Side-chain replacements in a nanobody against a PqqD family chaperone

The starting design is a 122-residue nanobody modelled against a PqqD family chaperone of lasso peptide biosynthesis, from Actinomycetes. All structures and outcomes here come from computation, not from measured binding. Residues are numbered sequentially along each chain, not by an antibody scheme.

Target sequence: MPAQLRPDVTLTPTDDGAVLLDERSGRYYQLNRTALLVLRSLLDGRTAEETAADLSARHPVTADRARADVDRLHETLRTAGLVTGGPGAGGPAGTGAGTAG

Starting design: QVQLVETGGGLVQPGGSLRLSCTASGFTISEWSMYWVRQAPGKGLEWLSGISGNSGATSYARSVKGRFTISRDNAKNTLYLQMNSLQPDDTAVYFCVKALLPGSGYLGLLYWGQGTQVTVSS

Co-folded model of the target and the binder:
């Protein structure tokens, strides 16, 4: 399932990236341009692999590092309560969380 | 739960000084890059100063270098901005900012405090 911003989170573009405002808590988060591109890719429903390929094409990073960086950003956004869903939202296959029970 | 609380703002005359404090909870301040940023009325965000989480190295925007000093007190889990020689153009809301991703990589995600108002007026 594609990543989604939580309903009370707004994304406002800026000259150097974007701001996320969590309107419920009043907390502000800033993304630089590269982080915004990754977030938008995930919100558009692209996989972490597709997003990482785009990232490694633009920056001097290996494909493996780019993938790890995408996963870390996504998990940080989820842990902060800004994003739901996206690649691996249900946890790793075969490890438990989110299984029928 | 990560929280940043800024204090120390207020009204000051031109040429005056203020020290802003940012008390952190939910994380150890010395482990993360921290920044000060301001927004003047009707203007965009302006980065002012940073202190690196791993080295403690400091950096400053040209507009404030020599007048402002970033520091931290790890025992109090508090970040400071000493502001000297304040001018009317320094009037702004000042925010304490925490990096949420380790290192100074090409991906940046920052958490912002609620801000404190500084007004420089005669």
């Amino acid at each position: 399932m594609p990543a989604q911003l939580r309903p009370d989170v707004t994304l406002t573009p800026t000259d150097d990236g974007a701001v996320l405002l969590d309107e419920r808590s009043g907390r502000y988060y800033q993304l630089n341009r590269t982080a915004l591109l990754v977030l938008r890719s995930l919100l558009d429903g692209r996989t972490a692999e597709e997003t990482a390929a785009d990232l490694s094409a633009r920056h001097p990073v290996t494909a493996d590092r780019a993938r790890a960086d995408v996963d870390r950003l996504h998990e940080t956004l989820r842990t902060a309560g800004l994003v739901t869903g996206g690649p691996g939202a249900g946890g790793p296959a075969g490890t438990g969380a989110g299984t029928a029970g | 739960q990560v929280q940043l609380v800024e204090t120390g703002g207020g009204l000051v005359q031109p040429g005056g000084s203020l020290r802003l404090s940012c008390t952190a909870s939910g994380f150890t301040i010395s482990e993360w890059s921290m920044y000060w940023v301001r927004q003047a009325p009707g203007k965009g965000l302006e980065w002012l100063s940073g202190i690196s989480g791993n080295s403690g190295a400091t950096s400053y925007a040209r507009s404030v270098k020599g007048r402002f000093t970033i520091s931290r007190d790890n025992a109090k889990n508090t970040l400071y901005l000493q502001m000297n020689s304040l001018q009317p153009d320094d009037t702004a809301v000042y925010f304490c900012v925490k990096a949420l991703l380790p290192g100074s990589g090409y991906l940046g995600l920052l958490y912002w405090g609620q801000g404190t108002q500084v007004t420089v007026s005669s």

The binder sits on the target mainly through CDR3. Its G108, L110 and framework W112 pair their backbones with target strand residues N32, Q30 and Y28, and its Y111 lies on target R27 and Y29. Binder L101, Y106, L107 and L109 rest against the neighbouring helices. Each step alters the best design so far, the incumbent, and is judged against it.

Step 1 makes the CDR3 replacement Y106M, and predicted affinity holds about steady. Tyrosine lies against target L55, H59, V61 and D69 and hydrogen bonds to D69. Of these, methionine keeps only H59 and V61, while binder L107 gains target V38 and L73. The extra nonpolar contact may offset the losses. Y106 stays.

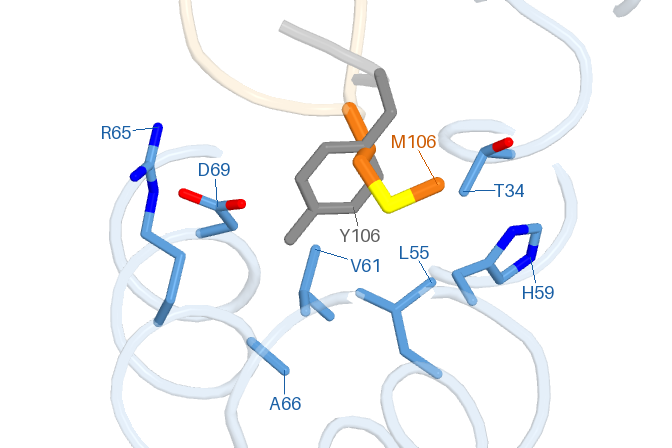
Y106M near target L55, H59, V61 and D69, with the old side chain gray, the new one orange and target residues blue. The close-ups each come from a single predicted structure, whose polar contacts are dashed; the text goes by what most predictions agree on, which may be fewer bonds.

In step 2, variant L107T behaves in the model as a far poorer binder. This CDR3 leucine nestles against target helix residues T34, A35 and D69, whereas the threonine variant cannot be placed reliably. Threonine is probably too short and polar for the site.

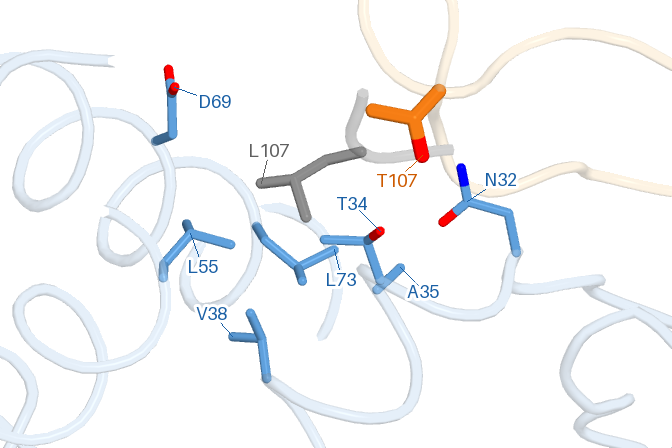
L107T, laid onto the incumbent's pose, beside target T34, A35 and D69.

Bearing P102R in step 3, the binder is predicted to bind more strongly. Proline rests on target R72; arginine instead makes a backbone hydrogen bond to it, and binder G103 gains one to target R65. Since both bonds involve backbone, releasing proline's constraint on CDR3 may matter more than adding charge. P102R is carried forward.

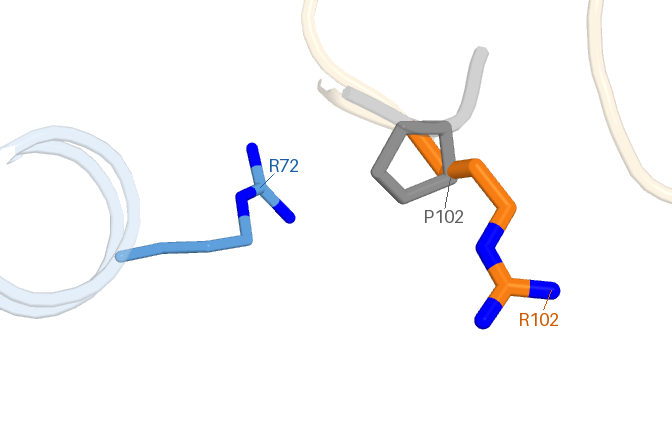
P102R beside target R72.

Step 4 tries L107F, and the computed change in binding is a decrease. The ring keeps leucine's partners and adds target V38, L55 and L73. However, binder L100 loses target T76, binder L109 loses target L73, and binder Y106 loses a backbone hydrogen bond to target T34. The larger side chain seems to gain contact at its neighbours' expense, and L107 stays.

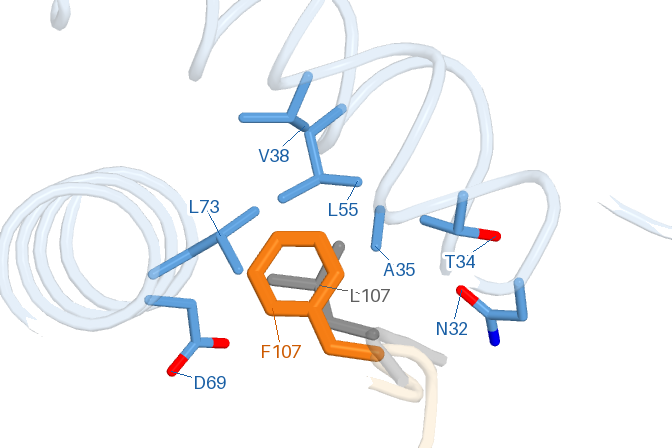
L107F among target T34, A35, V38, L55, D69 and L73.

With N54G in step 5, modelling suggests that the binder gains affinity. Neither residue at this CDR2 position touches the target consistently, so the contacts do not explain the gain. N54G joins P102R in the incumbent.

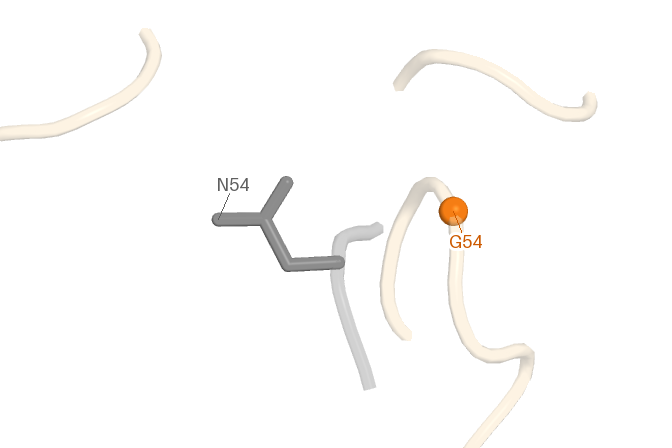
N54G, with no target residue close enough to draw.

For the L107H variant of step 6, predicted affinity falls sharply. Leucine's fit against target T34, A35 and D69 gives way to an uncertain binding arrangement. A rigid, polar ring likely suits this largely nonpolar site poorly.

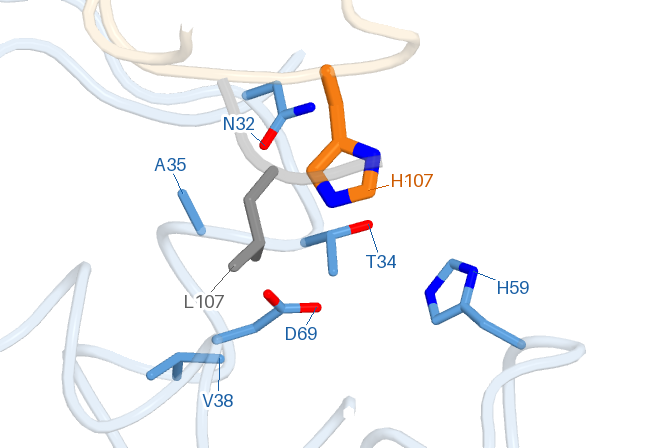
L107H, laid onto the incumbent's pose, near target T34, A35, H59 and D69.

In step 7, variant Y106E is predicted to be a badly compromised binder. Glutamate hydrogen bonds to target H59 and keeps the backbone bond to target N32, but gives up target T34, L55, V61 and D69. New contacts from binder L107 to target L55 and L73 do not compensate. A negative charge is plausibly costly beside nonpolar residues and the acidic D69.

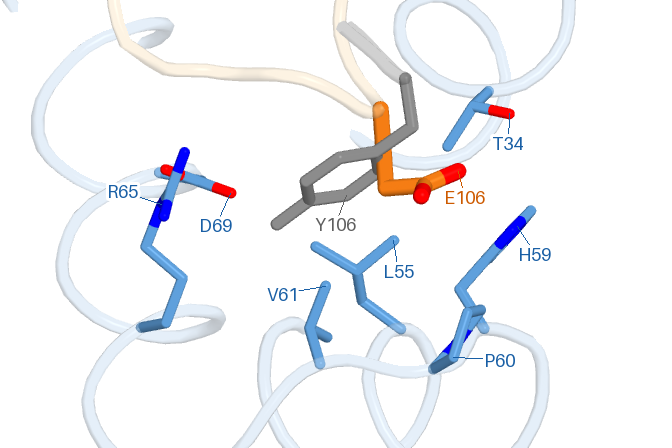
Y106E among target T34, L55, H59, V61 and D69.

Bearing L110G in step 8, the binder is expected to bind far less strongly. This CDR3 leucine pairs its backbone with target Q30, and with glycine the model finds no dependable placement. Glycine could form the same bond in principle, but its flexibility may undermine the extended shape that strand pairing needs.

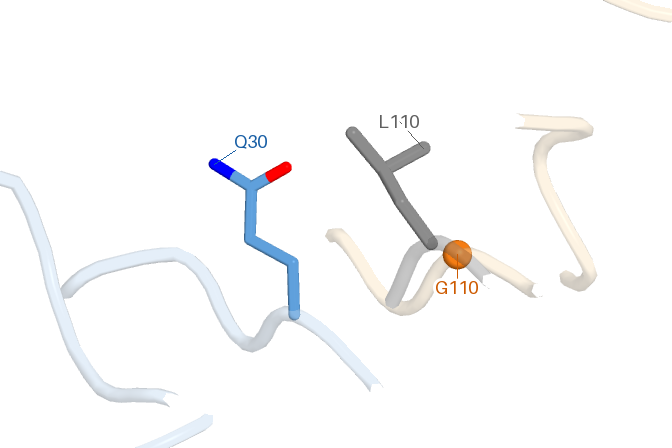
L110G beside target Q30.

Step 9 combines L107E and L109N, and the computed change in binding is a large decrease. Binder L107 normally meets target T34, A35 and D69, while binder L109 lies against target L31, L73, T76 and L77. The variant has no reliable bound structure. Burying polar groups here is probably expensive, though the two effects cannot be separated.

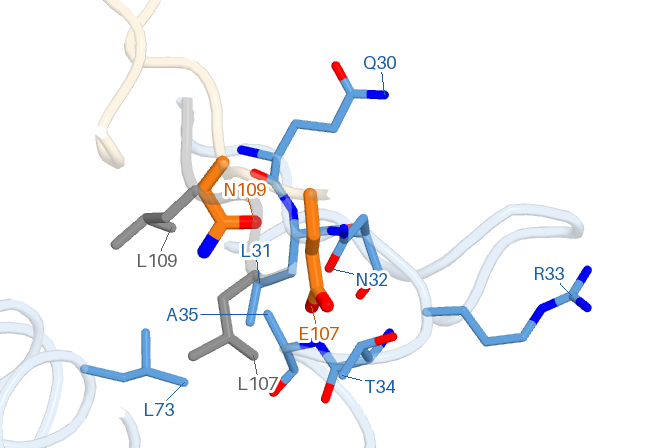
L107E and L109N, laid onto the incumbent's pose, near target L31, T34, A35 and L73.

With W32Y in step 10, modelling suggests a large loss of affinity. Neither aromatic residue at this CDR1 position makes lasting contact with the target, which leaves the loss unexplained. Binder W32 stays.

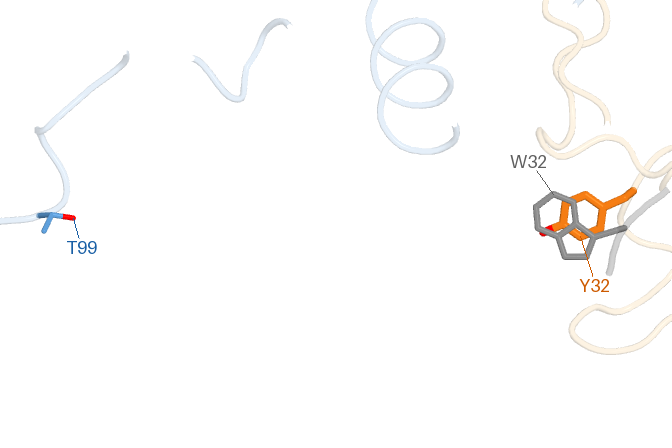
W32Y with target T99.

For the L107G variant of step 11, predicted affinity drops steeply. Glycine removes the side chain that meets target T34, A35 and D69, and the binder's position becomes uncertain. An unfilled space and a looser loop could both contribute.

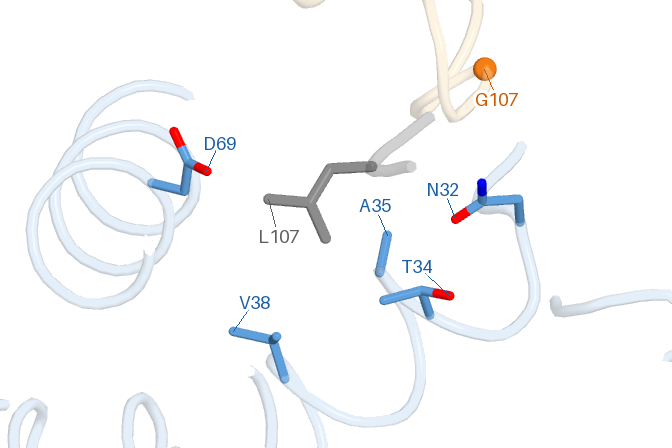
L107G, laid onto the incumbent's pose, beside target T34, A35 and D69.

In step 12, the variant with W32Y and L107F behaves in the model as a much weaker binder. It has no trustworthy pose in which to follow leucine's former contacts with target T34, A35 and D69. Each replacement is unfavourable alone, and neither rescues the other.

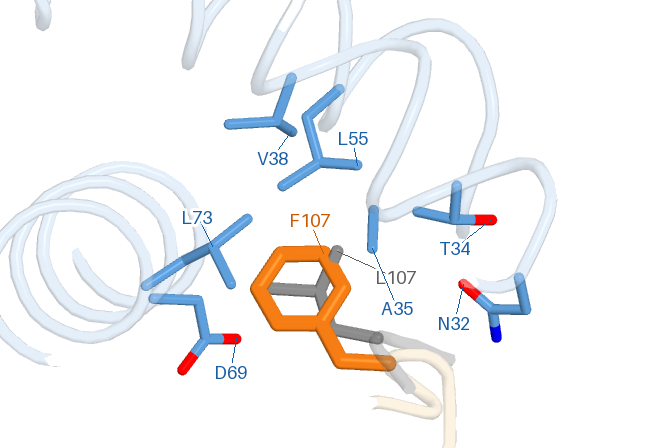
L107F among target T34, A35, V38, L55 and D69.

Bearing L110Y in step 13, the binder is predicted to bind more tightly. Both residues make the same backbone bond with target Q30, so the contacts offer no clear cause. Tyrosine favours strand conformations and may steady the pairing, which would also fit the result with glycine. L110Y is carried forward.

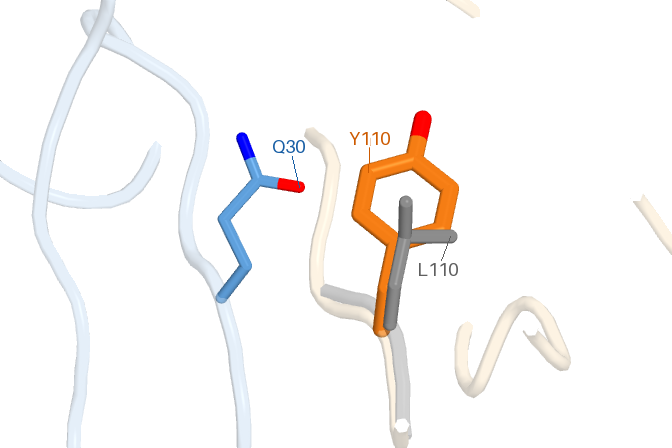
L110Y beside target Q30.

Step 14 pairs G108L with Y111F, both in CDR3, and the computed change in binding is an increase. Leucine keeps glycine's backbone bonds to target N32 and adds side-chain contact with it. Phenylalanine still lies on target R27 and Y29 but loses tyrosine's hydrogen bond to R27. The added packing may outweigh that loss, although neither replacement is tested alone. Both enter the incumbent.

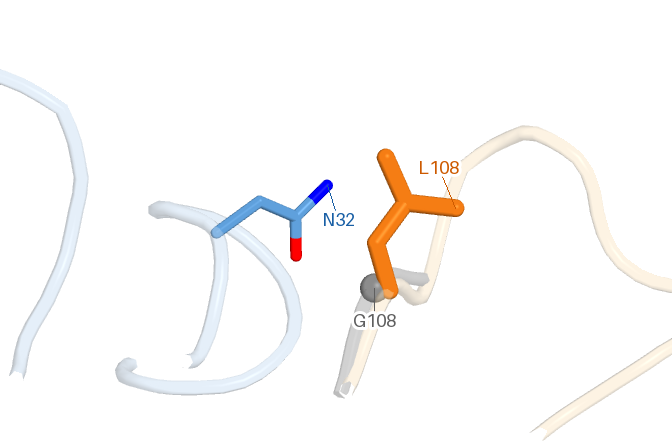
G108L beside target N32.

With G103P and Y110K in step 15, modelling suggests that the binder loses much of its affinity. Proline only grazes target R65, where glycine makes a backbone hydrogen bond. Lysine keeps the backbone pairing with target Q30 but lacks the packing against it that tyrosine shows in this incumbent. A constrained loop, the lost packing or both may be responsible.

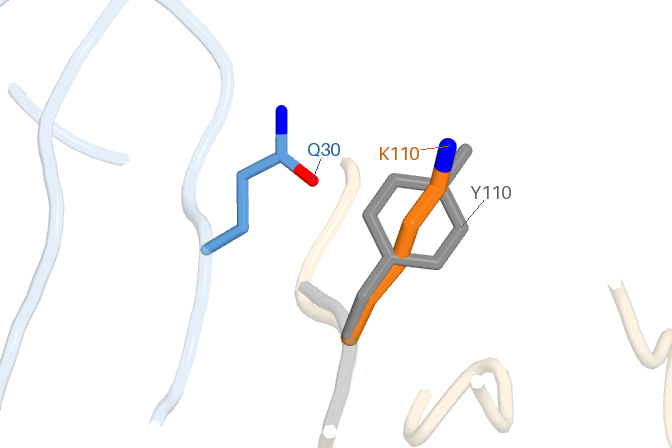
Y110K beside target Q30.

For the Y106D variant of step 16, predicted affinity declines greatly. Aspartate keeps the backbone bond to target N32 and touches target T34, but loses target L55, H59, V61 and D69. Binder L107 picks up target V38, L55 and L73 without making up the difference. As with glutamate, lost packing and repulsion from D69 are likely causes.

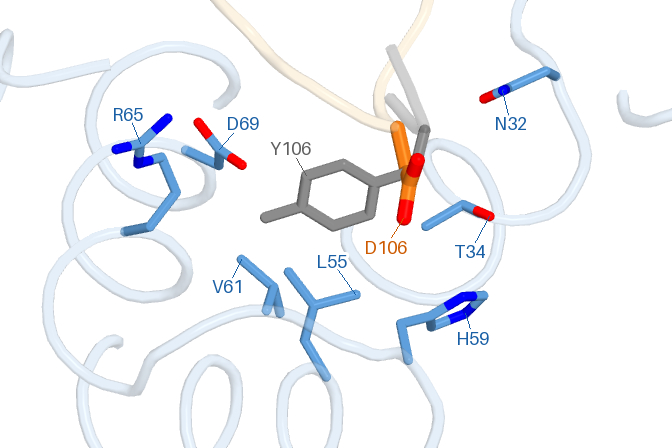
Y106D among target N32, T34, H59, V61 and D69.

In step 17, variant Y106W is predicted to be a weaker binder. Tryptophan keeps all of tyrosine's partners and adds target T34 and A66. Binder S104 also gains a hydrogen bond to target D69, and binder L107 reaches target V38 and L73. These gains do not explain the decline; the larger ring may bring strain. Y106 stays.

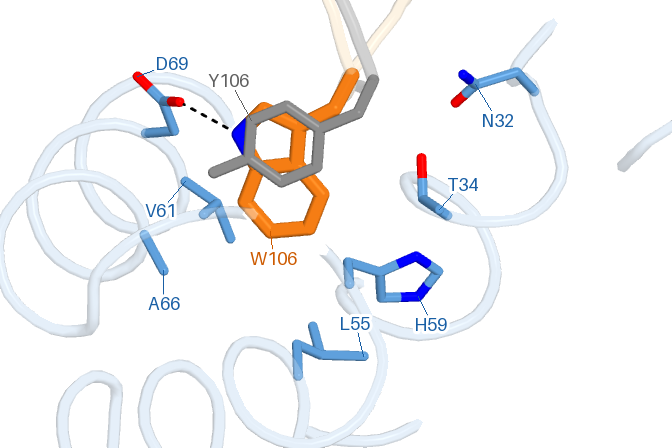
Y106W among target T34, L55, H59, V61, A66 and D69.

Bearing L108I in step 18, the binder is expected to bind with about unchanged strength. Isoleucine reproduces leucine's backbone bonds and packing with target N32, so the branching of the side chain seems to matter little here. The incumbent keeps L108.

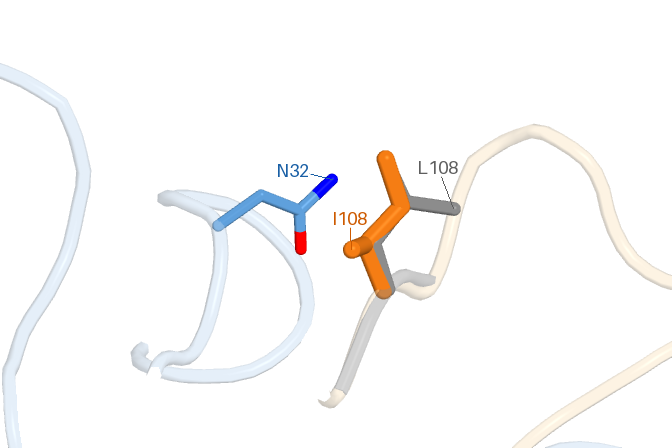
L108I beside target N32.

Step 19 combines L107M and F111D, and the computed change in binding is a large decrease. Methionine keeps target A35 and D69 and trades target T34 for L73. Aspartate still touches target Y29 but swaps packing on target R27 for a salt bridge, and binder Q1 loses its contact with R27. The charge pair may be a poor substitute for an aromatic face, but either replacement could cause the loss.

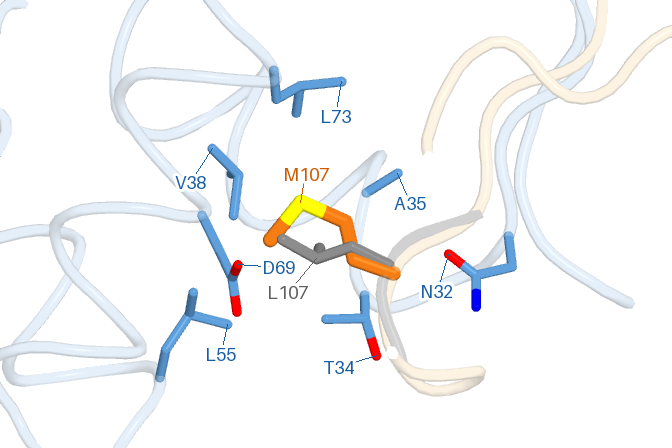
L107M among target T34, A35, D69 and L73.

The best design overall is the incumbent from step 14, carrying N54G, P102R, G108L, L110Y and Y111F. It is predicted to bind far better than the start, and its interface is modelled with confidence.

Final design: QVQLVETGGGLVQPGGSLRLSCTASGFTISEWSMYWVRQAPGKGLEWLSGISGGSGATSYARSVKGRFTISRDNAKNTLYLQMNSLQPDDTAVYFCVKALLRGSGYLLLYFWGQGTQVTVSS

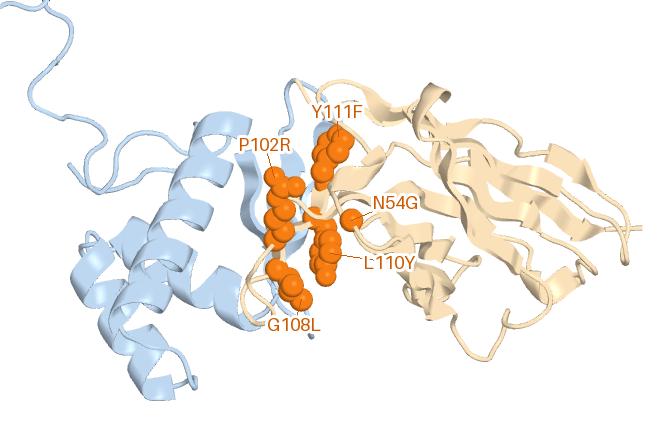
The whole final complex, with the target pale blue, the binder pale orange and the side chains that differ from the start as orange spheres.

Against this target, the predictions favour a binder whose positions 108, 110 and 112 pair their backbones with target N32, Q30 and Y28. Tyrosine is the best residue tried at 110. Leucine and isoleucine serve about equally at 108, alongside a phenylalanine at 111 that lies on target R27 and Y29.

On the helices, they favour leucine at binder 107 over every smaller, more polar or aromatic alternative tried, and an uncharged, moderately large residue, tyrosine or methionine, at 106. Binder leucines 101 and 109 cover the patch around target L73 and T76, though neither is varied alone. Arginine at 102 and glycine at 103 go with a backbone bond to target R65. Away from the steady contacts, the predictions prefer binder W32 and G54 for reasons that remain unclear.

They disfavour acids at binder 106, glycine at 107 or 110, and larger rings at 106 or 107, which touch more of the target yet lower the predicted affinity.